# Tuning a minibinder against a Moraxella lacunata periplasmic protein

Our starting design is an 81-residue minibinder, and its target is a periplasmic protein from Moraxella lacunata. Every structure and outcome here comes from computer prediction, not from measurement.

Target sequence: MKALIIIAFFMLLPNTSFAYENPDQKATCYLFKNNKLQKKSACLMQTGGGAGGMYAILTFNNKKYHFETETMTGNYEITYYPNNNLNKPTSVAPYYRDQKTLKILTQKESESRENLLACRKTKDSTLDFCYRSY

Starting binder: MKKYKLKSKNGKNILYLYEEDGKVFVELEQMPGVPGFPVTPEELKQLAKNLNLSENSIKEFKKSNKSKSPLDLFIDLILKQ

A binder loop running from Gln30 to Pro38 lies across the target's strands, touching Tyr20, Thr47, Met54 and Thr69. The binder's first helix and nearby strands meet the target loop that carries Met72, Gly74 and Tyr76.

Each design mutates the reference, meaning the best binder so far. Mutated residues always belong to the binder, and the partners they touch belong to the target.

## 1. Asparagine 13 to threonine, valine 34 to tyrosine

Asn13 hydrogen-bonds to the target's Gly74 backbone and touches Tyr76, while Val34 rests on Thr47 and Met54. The pair ranks worse, with no reliable pose. Tyrosine may be too bulky here, but either mutation could be responsible.

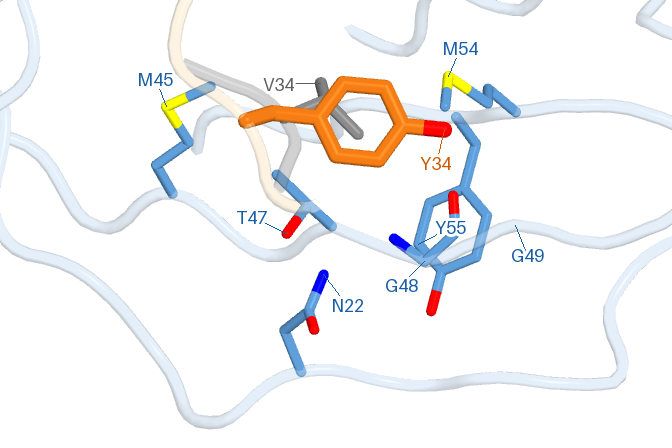
Valine 34 to tyrosine, overlaid on the reference pose near Thr47 and Met54, with the old side chain gray, the new one orange and target residues blue. Each close-up shows one of several predicted models, with close polar atoms joined by dashes; the text follows the consensus of the predictions, so the two can differ.

## 2. Asparagine 50 to threonine, leucine 51 to serine

Asn50 hydrogen-bonds to the target's Met72 backbone, and Leu51 touches Gly74. The ranking is essentially unchanged, so the reference stays. Thr50 takes over at Gly74 and Ser51 has no lasting partner. New binder contacts with target Tyr76 and Thr69 may compensate.

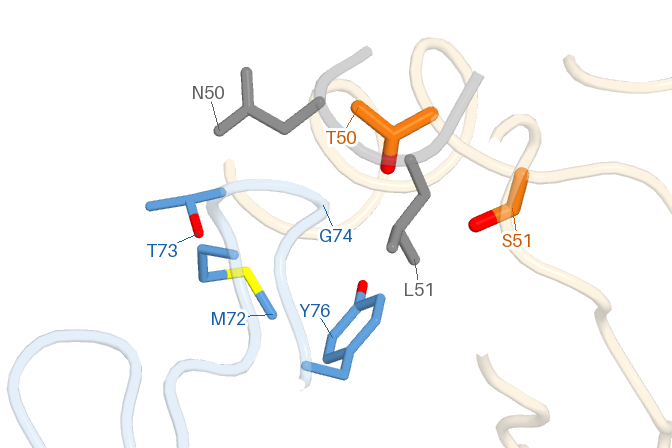
Asparagine 50 to threonine and leucine 51 to serine, near target Met72 and Gly74.

## 3. Leucine 15 to tryptophan, glutamine 30 to tyrosine

Leu15 has no consistent target contact, while Gln30 hydrogen-bonds to Thr69 and, through its backbone, to Arg120. This design is level by the score and is set aside. Trp15 bonds to the Thr71 backbone and Tyr30 keeps only the Arg120 bond, perhaps an even trade.

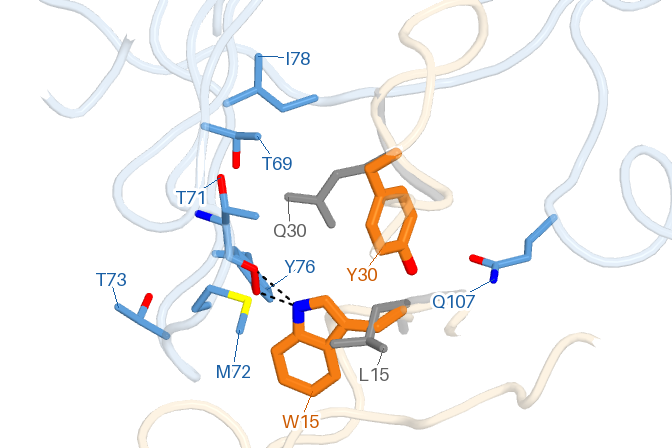
Leucine 15 to tryptophan and glutamine 30 to tyrosine, near target Thr69 and Thr71.

## 4. Phenylalanine 37 to tyrosine

Phe37 nestles among the target's Tyr20, Gly49, Gly50, Met54 and Thr71. Tyrosine is predicted to bind far better, and this becomes the reference. The ring keeps its neighbours and adds hydrogen bonds to Thr71 and the Gly53 backbone. Glycines leave their backbone accessible, so the site probably suits a flat ring with a polar tip.

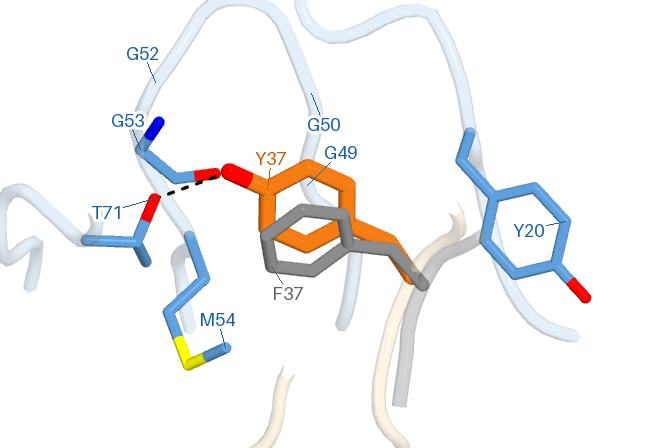
Phenylalanine 37 to tyrosine, among target Tyr20, Gly53, Met54 and Thr71.

## 5. Glutamine 30 to asparagine, tyrosine 37 to glutamate

Gln30 holds its backbone bond to target Arg120, and Tyr37 fills the glycine-lined site. Together the mutations rank far worse, and the model cannot place the binder with confidence. Swapping a well-packed ring for a charge is the likelier cause, though it is not tested alone.

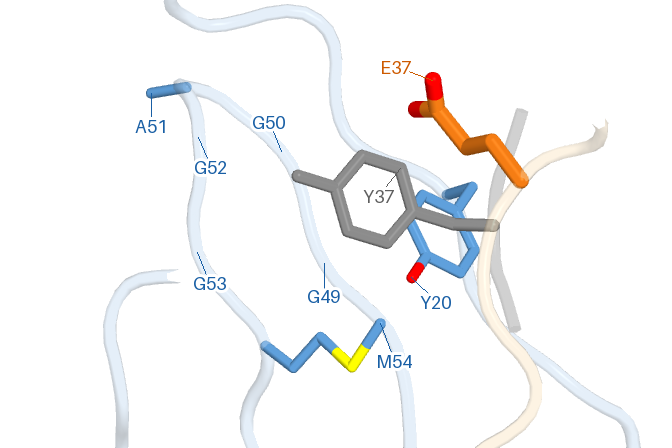
Tyrosine 37 to glutamate, near target Tyr20, Gly49 and Met54.

## 6. Asparagine 13 to lysine

In this reference, Asn13 leans on target Tyr76. Lysine is far inferior by the score. It keeps that contact and bonds to the Gly74 backbone, while the binder's Val26 and Glu43 leave Met72 and its Tyr37 loses the Gly53 bond. These shifts do not clearly explain so large a drop.

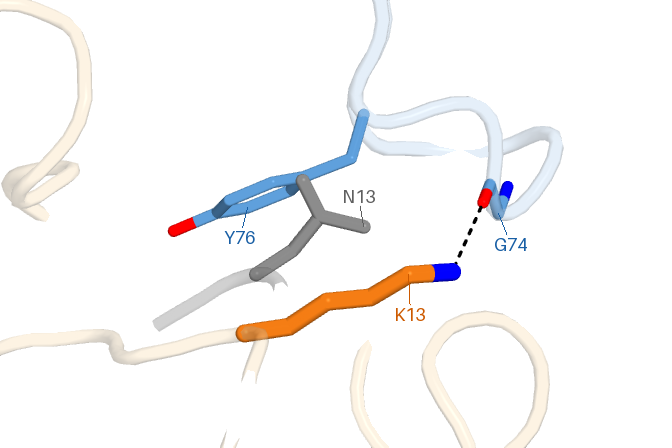
Asparagine 13 to lysine, beside target Gly74 and Tyr76.

## 7. Methionine 31 to arginine

Met31 lies against the target's Met54, Tyr55, Thr69 and Ile78. Arginine is predicted to destabilize the complex severely, and no dependable pose emerges. A positive charge is probably unwelcome on this largely nonpolar patch so close to target Arg120.

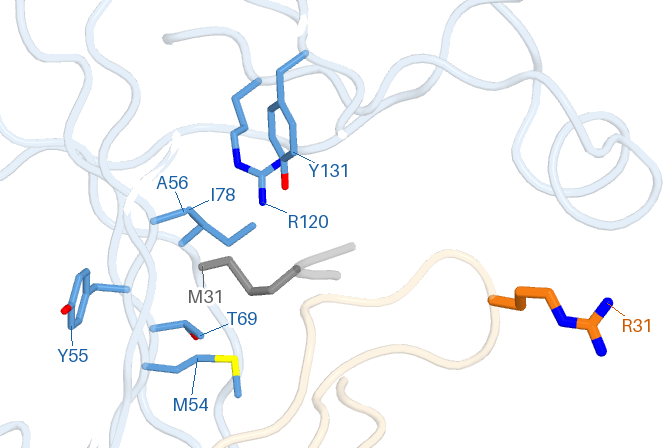
Methionine 31 to arginine, overlaid on the reference pose near target Met54, Ile78 and Arg120.

## 8. Leucine 51 to threonine

Leu51 now touches target Tyr76. The threonine design ranks worse. It adds a hydrogen bond to Tyr76, but the binder's Val26 loses Met72. An exposed hydrogen bond competes with water and may not repay the lost nonpolar surface.

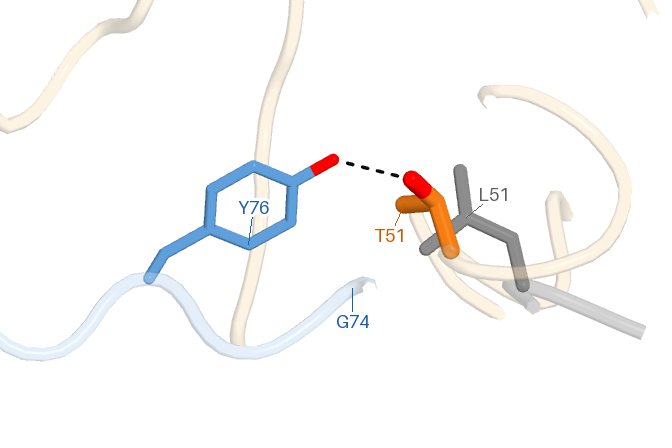
Leucine 51 to threonine, near target Gly74 and Tyr76.

## 9. Asparagine 13 to histidine

Asn13 again starts against target Tyr76. Histidine makes little difference to the score and is not kept. It touches the same ring, apparently a like-for-like exchange.

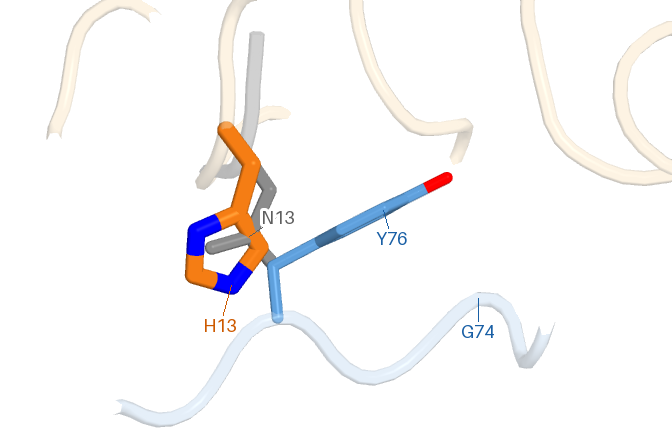
Asparagine 13 to histidine, beside target Gly74 and Tyr76.

## 10. Valine 39 to methionine, leucine 47 to asparagine

Val39 grazes target Met72, and Leu47 sits against it. The pair is predicted to bind worse. Met39 finds no stable partner, while Asn47 still meets Met72. An amide may be a poor match for that greasy side chain, but the two effects cannot be separated.

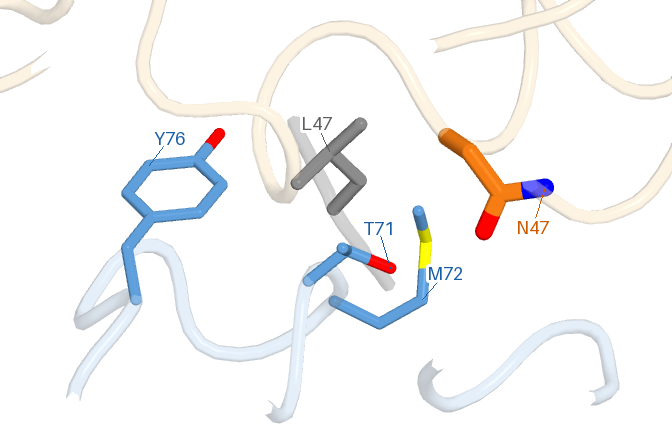
Leucine 47 to asparagine, near target Thr71 and Met72.

## 11. Glutamate 27 to lysine

Glu27, on a binder strand, only brushes target Met54. Reversing its charge ranks far worse and leaves the pose uncertain. So light a contact does not explain this, although altered electrostatics might.

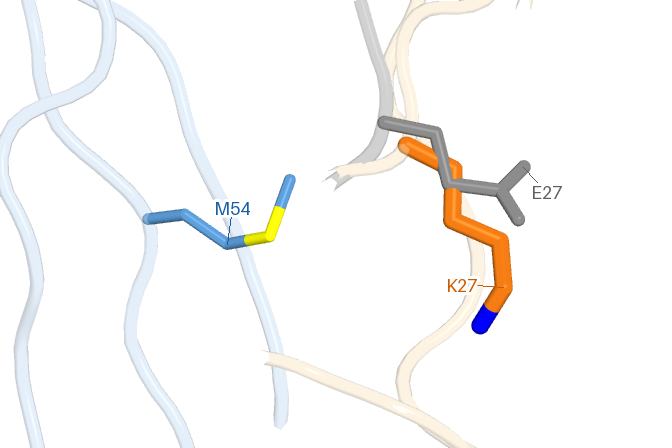
Glutamate 27 to lysine, near target Met54.

## 12. Valine 34 to serine

Val34 covers the target's Thr47 and Met54. Serine is predicted to bind much worse, with no convincing pose. It is smaller and polar, and probably cannot replace valine's hydrophobic fit.

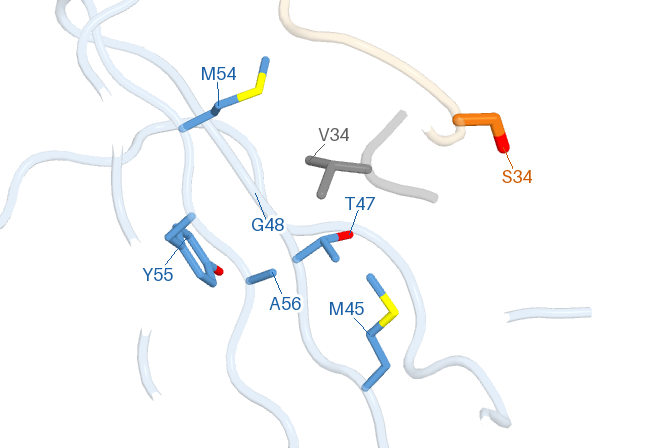
Valine 34 to serine, overlaid on the reference pose near target Thr47 and Met54.

## 13. Leucine 47 to methionine

Leu47 meets target Met72 from the binder's first helix. Methionine is inferior by the score. It reaches Thr71 as well, but the binder loses its Val26 contact with Met72 and its Tyr37 bond to Gly53. The longer chain may crowd this corner.

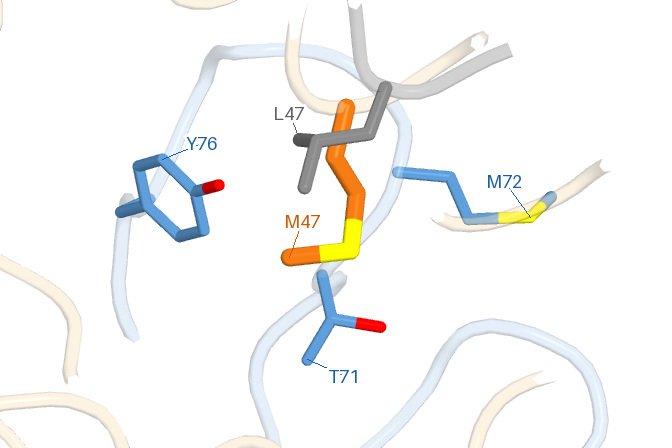
Leucine 47 to methionine, near target Thr71 and Met72.

## 14. Leucine 28 to isoleucine, methionine 31 to leucine

Leu28 touches the target's Met54, Thr71 and Tyr76, and Met31 spans Met54, Tyr55, Thr69 and Ile78. The pair ranks far worse, without a trustworthy pose. Both residues stay hydrophobic, so altered branching at one or both positions may spoil the fit.

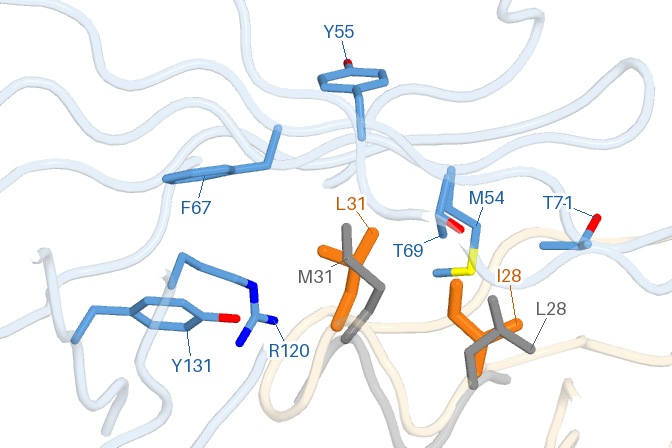
Leucine 28 to isoleucine and methionine 31 to leucine, near target Met54, Thr69 and Thr71.

## 15. Leucine 47 to alanine, leucine 51 to phenylalanine

Leu47 contacts target Met72, and Leu51 contacts Tyr76. The combination is predicted to stabilize the complex and becomes the reference. Ala47 nearly withdraws from Met72, while Phe51 settles on Met72 and Gly74. The small residue may make room for the large one, though neither is tested alone. Tyr37 loses its Gly53 bond here too, so that bond seems dispensable.

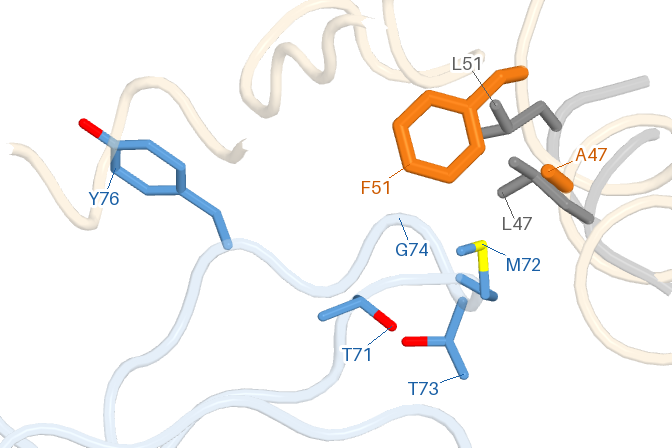
Leucine 47 to alanine and leucine 51 to phenylalanine, near target Met72 and Gly74.

## 16. Glycine 36 to alanine

Gly36 skims target Tyr20 from the binder's central loop. Alanine ranks far worse. Its contact is just as faint, so the interface offers no clear explanation. The loop may need a backbone shape that glycine adopts more easily.

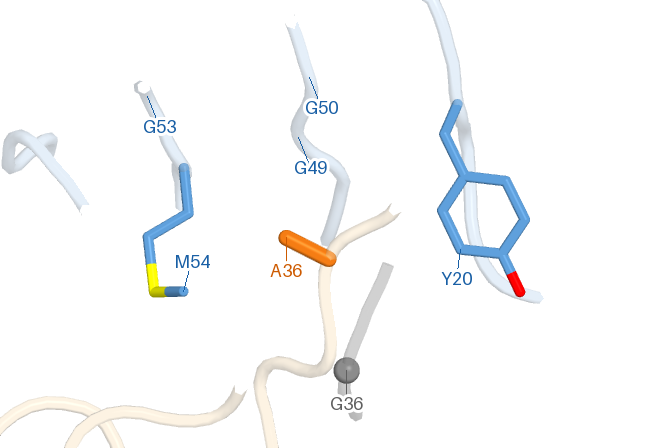
Glycine 36 to alanine, near target Tyr20 and Gly49.

## 17. Asparagine 13 to lysine

Asn13 now touches the target's Gly74 and Tyr76 and bonds to the Asn75 backbone. This time lysine is superior by the score and is carried forward. It hydrogen-bonds to the backbones of Glu70, Thr73 and Asn75, as suits an amino group facing carbonyl oxygens. The same mutation ranked far worse in design 6, so Ala47 and Phe51 probably change how it meets this loop.

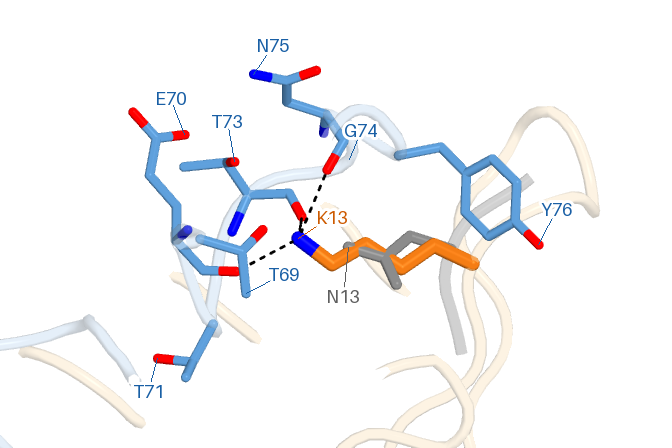
Asparagine 13 to lysine, among target Glu70, Thr73, Asn75 and Tyr76.

## 18. Methionine 31 to glutamate

Met31 rests on the target's Met54, Tyr55 and Thr69. Glutamate ranks about the same, and methionine stays. Glu31 instead forms a salt bridge with Arg120 and hydrogen bonds to Tyr76 and Tyr131. These may offset the lost packing, and the charge preference fits arginine's poor showing in design 7.

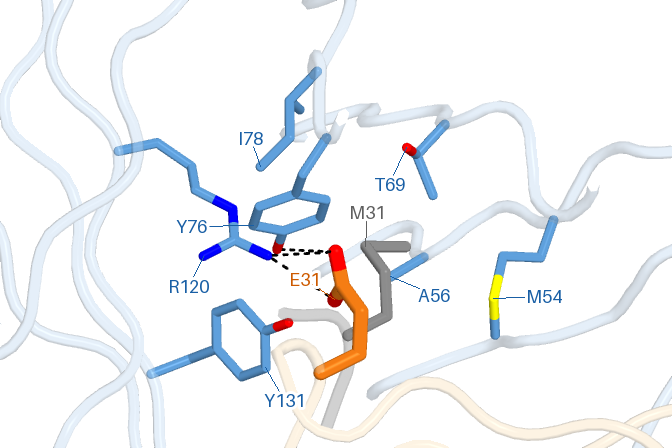
Methionine 31 to glutamate, near target Tyr76, Arg120 and Tyr131.

## What this target wants

Design 17 is the best overall, ranking far better than the start with a confidently predicted interface. It carries Lys13, Tyr37, Ala47 and Phe51.

Final binder: MKKYKLKSKNGKKILYLYEEDGKVFVELEQMPGVPGYPVTPEELKQAAKNFNLSENSIKEFKKSNKSKSPLDLFIDLILKQ

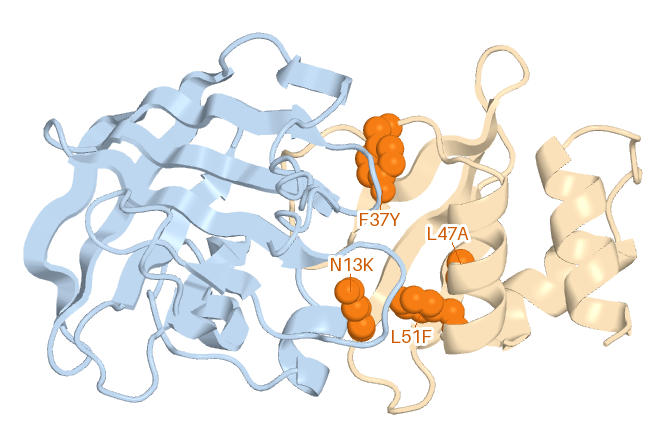
The final complex, with the target pale blue, the binder pale orange and the mutated side chains as orange spheres.

The predictions favor an interface built on the binder's central loop. Position 37 prefers tyrosine, which packs among the target's glycines and bonds to Thr71. Binder Leu28, Met31 and Val34 form a hydrophobic cover over target Met54, with glutamate a tolerated alternative at 31, and position 36 is best left as glycine.

At the target's Met72 loop, the models favor small Ala47 paired with aromatic Phe51. Lys13 then helps by bonding to the target backbone, but without that pair it is predicted to do harm.

The predictions argue against positive charge at 27 or 31, serine at 34, methionine at 47 and threonine at 51. They also warn against judging a mutation by its new hydrogen bonds alone, since several designs gain one and rank no better.